# Tuning a nanobody against a DUF2007 domain protein

A tryptophan on one of the target's helices is the most distinctive residue of this site, offering a broad aromatic ring and an NH that can donate a hydrogen bond. The target is a DUF2007 domain-containing protein from Pleurocapsales, and the binder is a nanobody. All structures and binding changes described here are computed predictions, not experimental observations.

Target sequence: MSWIVVRTTQARWEAELMQQILAAYDIPSRVVDIGTGVYCGQGSQAALQVRSQDQWTALLLLSSPEDEN

Starting nanobody: QVQLQESGGGLVQAGGSLRLSCTASGRSISTYDMGWFRQAPGKEREFVATVSSDGRYTDYADSVKGRFTISRDNAKNTVYLQMNSLKPEDTAVYYCAALVVDYYRGGNQKLYWGQGTQVTVSS

The predicted pose of the binder on its target:
């Protein structure tokens, strides 16, 4: 089992929102500060990580046909 | 950006076979992992199968293992799903998806979806 990044965001709260979506489907995830997000003002970039076996399910849950318009 | 179009859906009797195709345009799929998903009436869209960009790695949902085979032909910019031993439970709209990495946003991963093709398995 390994942790892989599926999303990077410009602010931590964005990754935490996605983490809440995954948690509703019992998908373990981690939000890690990347420490390089200062280019866009006061937020720091974050990475949302999931287990490698959960990659495709996590990506599905974070996408929808309406969002991919 | 990549555009995906599925084909090959239709009505088939239980126990039958069907082959879906997903043809990409706009960009080559040679660098993208590709997958198939499906959504049955009244249910959530679910993962079916994936193949890595180089074709070396495949994975399947437990419900289709041994019956479905994903493959890709990068020269034709096309991904296939061979569906054998079809069951009424396989009835769904089948979607092709490309995993695209957004290098401008720190390697963020996104799924790009096709339009879908209907598969109906009658008893």
């Amino acid at each position: 089992m390994s942790w892989i990044v599926v999303r990077t965001t410009q602010a931590r709260w964005e990754a935490e929102l996605m983490q809440q979506i995954l948690a509703a489907y019992d998908i373990p995830s981690r939000v890690v500060d990347i420490g390089t997000g200062v280019y866009c003002g006061q937020g720091s970039q974050a990475a949302l990580q999931v287990r490698s076996q959960d990659q495709w399910t996590a990506l599905l849950l974070l996408s929808s046909p309406e969002d991919e318009n | 950006q990549v555009q995906l179009q599925e084909s090959g859906g239709g009505l088939v009797q239980a126990g039958g076979s069907l082959r879906l195709s997903c043809t990409a345009s706009g960009r080559s799929i040679s660098t993208y992992d590709m997958g198939w998903f499906r959504q049955a009436p009244g249910k959530e869209r679910e993962f079916v199968a994936t193949v890595s960009s180089d074709g070396r790695y495949t994975d399947y949902a437990d419900s289709v293992k041994g019956r479905f085979t994903i493959s890709r032909d990068n020269a034709k910019n096309t991904v296939y799903l061979q569906m054998n031993s079809l069951k009424p439970e396989d009835t769904a709209v089948y979607y092709c998806a490309a995993l695209v990495v957004d290098y401008y946003r720190g390697g963020n991963q996104k799924l790009y979806w096709g339009q879908g093709t209907q598969v109906t398995v009658s008893s």

Residues are numbered sequentially along each chain, not by an antibody scheme. In the starting complex, that tryptophan, target W56, is surrounded by binder D33, F37, F47, T50, L99 and L111. Nearby, target L60 meets the binder's framework residues F37, R45 and W113. The binder's CDR3 loop also forms hydrogen bonds along a target strand running from V5 to T8.

1. L111E, in CDR3, is predicted to impair binding. The leucine lies against target W56 and L59, whereas the glutamate mutant cannot be placed on the target with confidence. A negative charge probably suits these nonpolar neighbours poorly, and the starting sequence remains the working design.

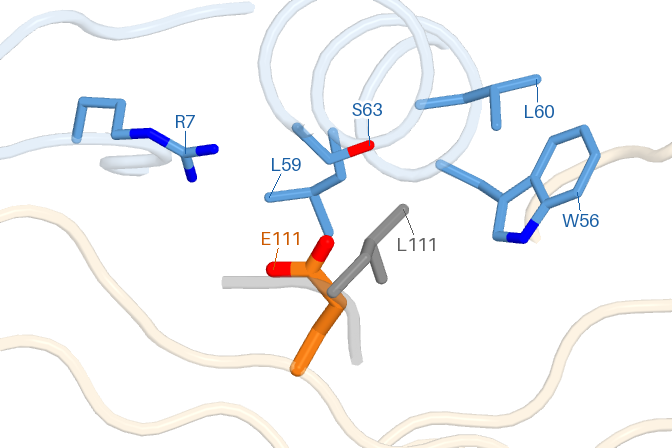
L111E near target W56, L59 and L60, with the old side chain in gray, the new one in orange and target residues in blue. Each close-up shows one of several predicted models, with close polar atoms joined by dashes; the description keeps to bonds found in a majority of the models.

2. M34I, in CDR1, comes out far ahead in the prediction and joins the working design. Both methionine and isoleucine only graze target W56, so direct contacts do not explain the gain. The stiffer, branched side chain may help support the binder's own structure beneath the interface.

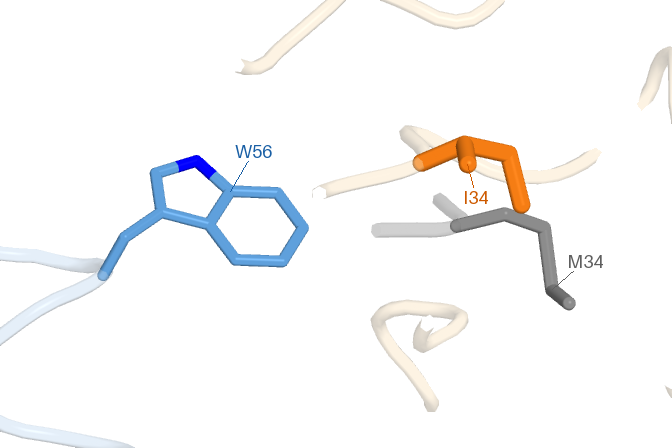
M34I shown with target W56.

3. Q109Y, in CDR3, is predicted to be strongly deleterious. The glutamine side chain hydrogen-bonds to target Q55 and the backbone of V5 while resting against V6 and L59, and its own backbone bonds to V6 and R7. With tyrosine, no reliable complex emerges. The bulky ring probably cannot reproduce the way the amide links strand and helix.

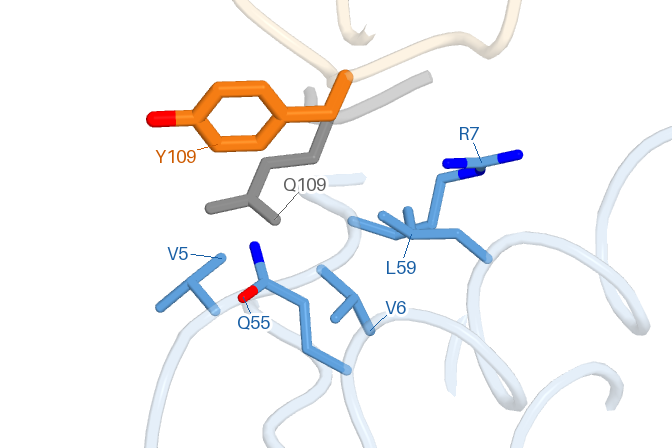
Q109Y among target V5, V6, R7, Q55 and L59.

4. V101R, also in CDR3, gives a much poorer predicted binder. The valine has no consistent target contact, yet the arginine mutant lacks a dependable binding position. Lost contacts cannot account for this, though a long, charged side chain might disturb the shape of the loop.

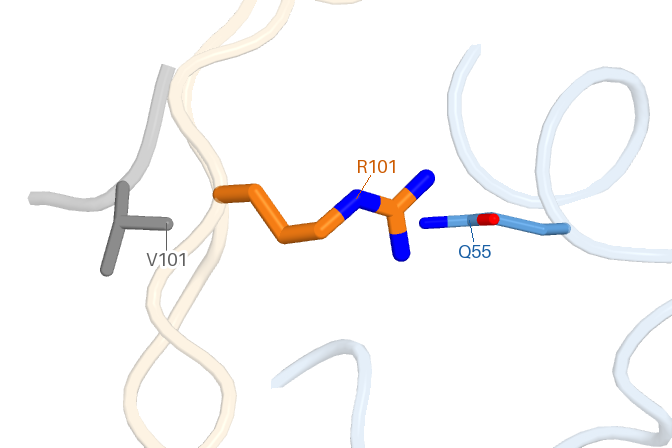
V101R laid onto the earlier design's pose, with target Q55.

5. L99V underperforms by a wide margin in silico. In the working design this CDR3 leucine sits against target W56, and with valine the placement of the binder becomes uncertain. Valine is also nonpolar, so its shorter reach or its branching close to the backbone is the likely problem.

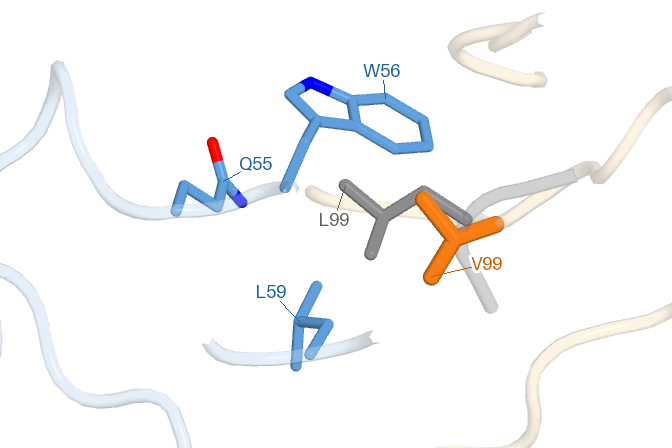
L99V superimposed on the earlier design's pose, beside target Q55, W56 and L59.

6. G35D, in CDR1, is predicted to impair binding severely. The glycine makes only glancing contact with target W56, and the aspartate mutant yields no trustworthy arrangement of the two proteins. Having no side chain may be useful here, since aspartate would add both bulk and charge close to the ring.

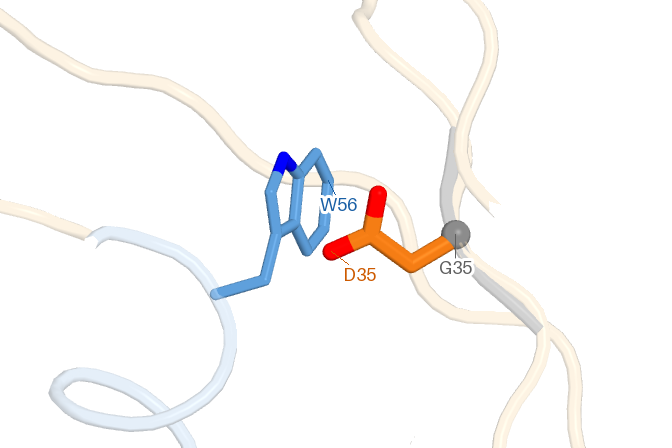
G35D laid onto the earlier design's pose, next to target W56.

7. T50M, in CDR2, is predicted to be beneficial and is carried forward with M34I. Threonine both touches target W56 and hydrogen-bonds to it, while methionine keeps only the packing. Its longer, flexible, nonpolar side chain plausibly fits the ring well enough to outweigh the lost bond. An interface hydrogen bond can be worth little when its partners must give up bonds to water to form it.

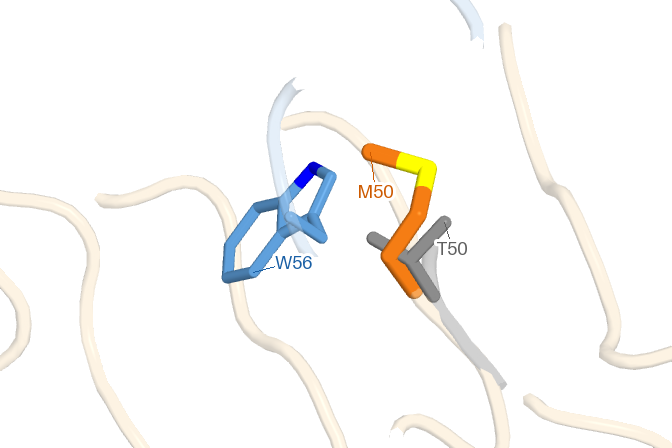
T50M beside target W56.

8. L111H comes out far behind in the prediction. The leucine's contacts with target W56 and L59 give way to a complex that cannot be modelled confidently. Histidine and glutamate differ in shape but are both more polar than leucine, which suggests that this patch prefers a hydrocarbon side chain.

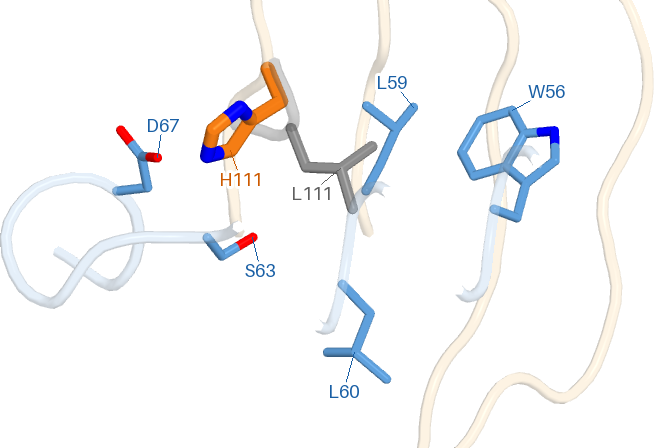
L111H overlaid on the earlier design's pose, near target W56, L59 and L60.

9. S30N, in CDR1, is predicted to be neutral. Neither serine nor asparagine makes a lasting contact with the target, as fits an exchange of small polar residues outside the interface. The working design keeps serine.

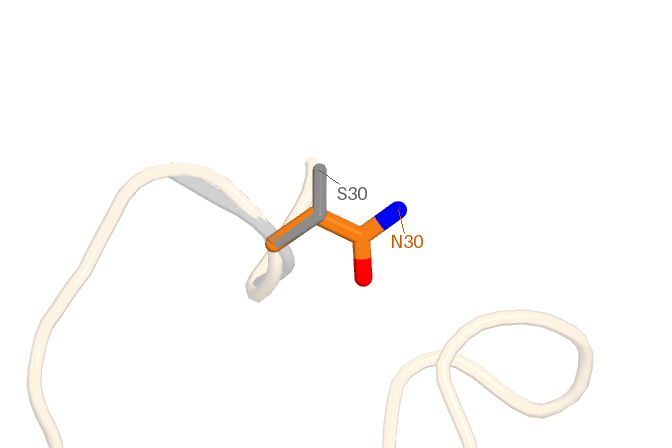
S30N, with no target residue close enough to be drawn.

10. D33P makes a poorer predicted binder. Both residues lie against target W56 from CDR1, so the contacts offer no clear cause. Proline restricts the backbone and removes its NH, which may be unfavorable in this part of the loop.

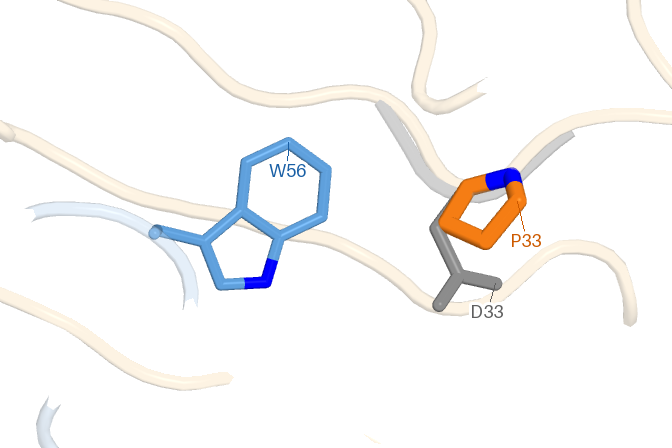
D33P next to target W56.

11. K110T, in CDR3, outperforms the working design in silico and is retained. Lysine brushes target R7 and D67, while threonine brushes only R7. Binder N108 also loses a hydrogen bond to target T8, though it still bonds to that residue's backbone. These contacts do not explain the improvement, but removing a positive charge near R7 may ease repulsion.

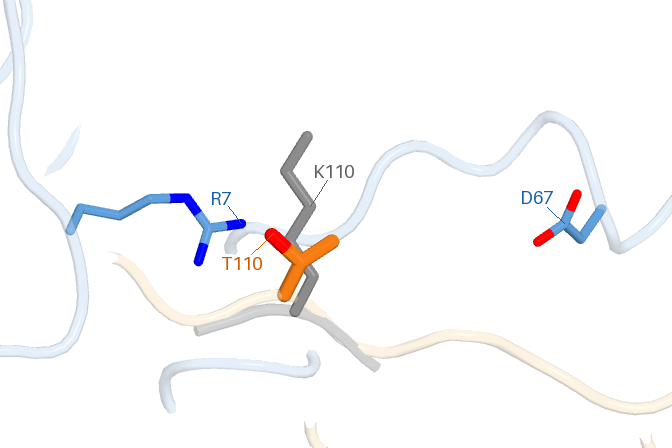
K110T with target R7 and D67.

12. Q109I is predicted to impair binding greatly. Glutamine ties the target strand at V5, V6 and R7 to the helix at Q55 and L59, whereas the isoleucine mutant finds no convincing position on the target. Isoleucine could in principle meet the nonpolar V6 and L59, but its side chain cannot replace the amide's hydrogen bonds.

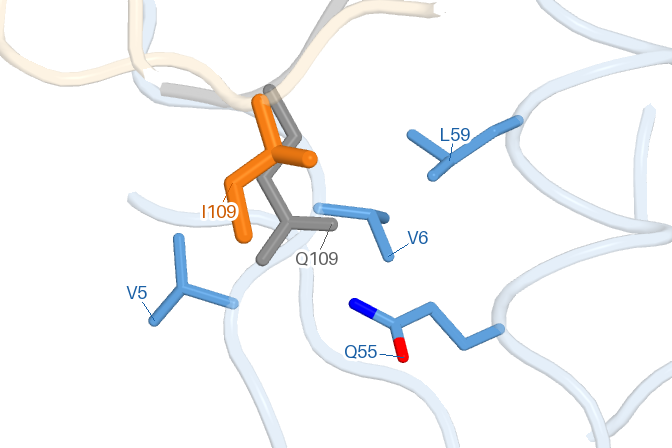
Q109I among target V5, V6, Q55 and L59.

13. G106I, in CDR3, falls far behind in the prediction. Glycine at this stage lightly touches target V5 and T8, and isoleucine skims only T8. Binder R105 loses its backbone hydrogen bond to T8, although binder L99 gains contact with target L59. The loop may need glycine's small size or backbone freedom to follow the strand.

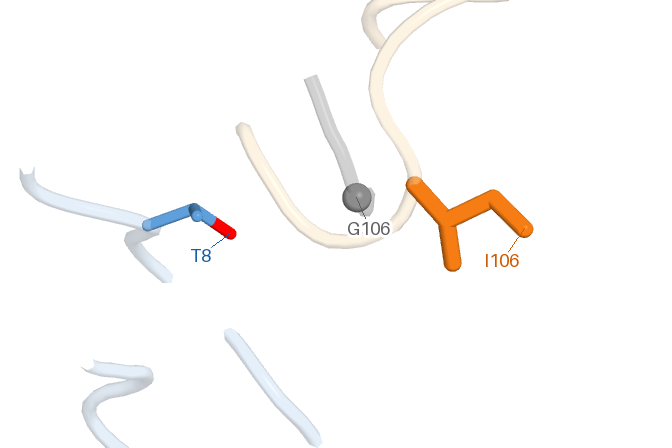
G106I beside target T8.

14. L99D is predicted to be highly deleterious. Leucine rests on target W56, but with aspartate the binding arrangement is unresolved. Charge beside the ring is probably costly, and since valine also fares badly, the position seems to need leucine's size and shape as well as its nonpolar character.

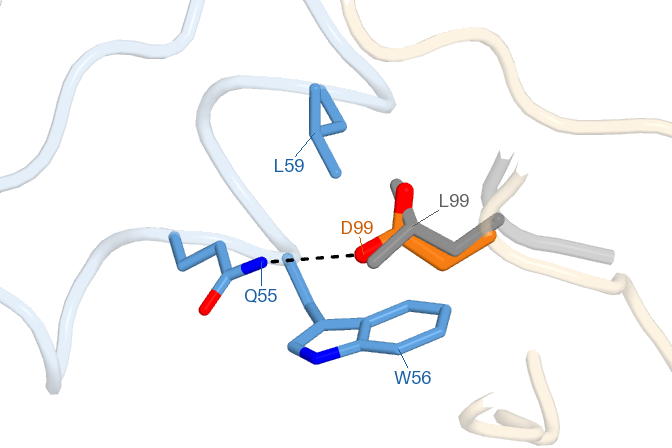
L99D near target Q55, W56 and L59.

15. N108G, in CDR3, underperforms heavily in silico. Asparagine lies against target R7 and hydrogen-bonds to the backbone of T8, while glycine makes only faint contacts from V5 to T8. Binder L99 picks up contact with target L59, apparently too little to compensate. The change probably both removes an anchor and loosens the loop.

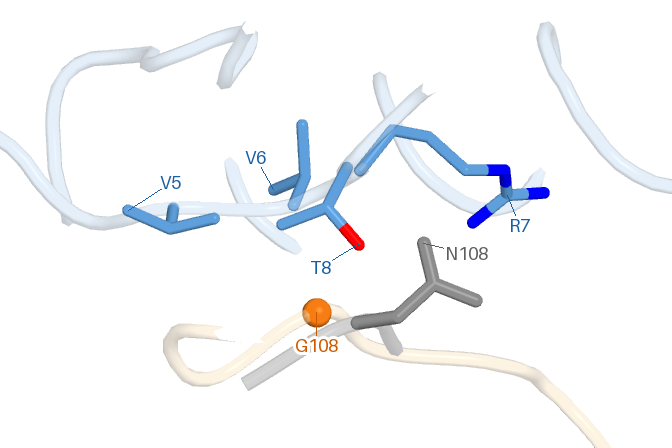
N108G along target V5, V6, R7 and T8.

16. Q109L is a far poorer predicted binder. Of glutamine's contacts, leucine retains only the backbone hydrogen bond to target R7. Binder R105 exchanges its backbone bond to target T8 for a salt bridge with D67, and binder L111 gains contact with target L60. These shifts suggest a loop slipping from the strand and, together with the tyrosine and isoleucine mutants, point to a need for glutamine's amide.

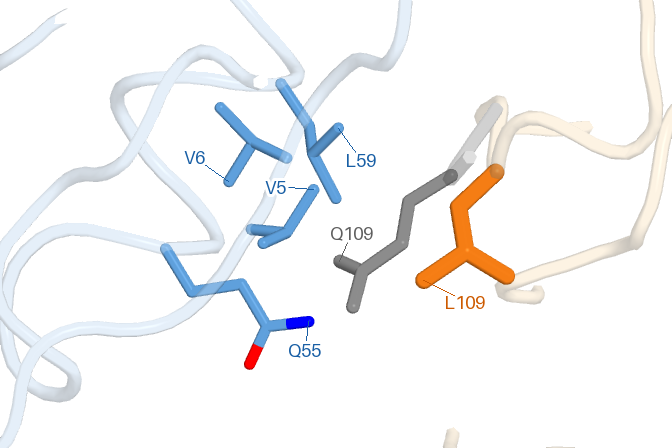
Q109L with target V5, V6, Q55 and L59.

The best design overall carries M34I, T50M and K110T. It is a far better predicted binder than the starting nanobody, and its interface is modelled with confidence.

Final nanobody: QVQLQESGGGLVQAGGSLRLSCTASGRSISTYDIGWFRQAPGKEREFVAMVSSDGRYTDYADSVKGRFTISRDNAKNTVYLQMNSLKPEDTAVYYCAALVVDYYRGGNQTLYWGQGTQVTVSS

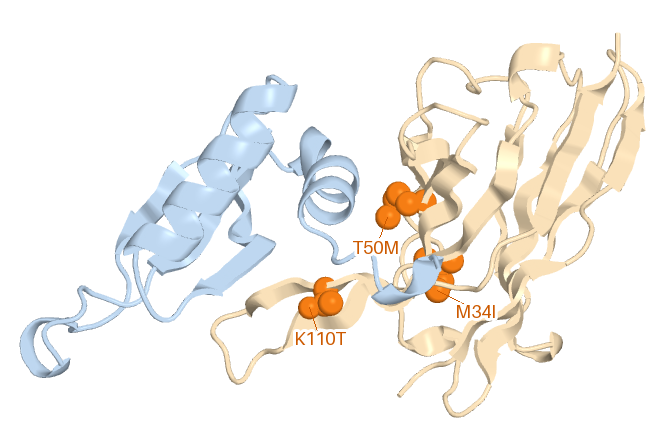
The whole final complex, with the target in pale blue, the binder in pale orange and the side chains changed by M34I, T50M and K110T as orange spheres.

The predictions favor a binder that gives target W56 a closely fitted, largely nonpolar surround. Binder F37 and F47 supply aromatic rings, M50 a flexible nonpolar chain, and L99 and L111 hydrocarbon bulk, with D33 also against the ring. Binder L111 extends this surface to target L59, while F37, R45 and W113 cover target L60. In the final model, binder E44 also hydrogen-bonds to target Y25 and binder R45 forms a salt bridge with target E68, though no mutant tests these framework contacts.

Along the target strand, the predictions favor well-placed hydrogen bonds: glutamine at binder position 109, asparagine at 108 and the backbone of R105, with glycine kept at 106. Isoleucine at 34 and threonine at 110 are preferred despite scant direct contact. The changes to avoid in the binder, on this computed evidence, are polar or charged replacements for L111, shorter side chains at 99, aromatic or aliphatic substitutes for Q109, loss of the N108 side chain, bulk at 106, aspartate at 35, arginine at 101 and proline at 33.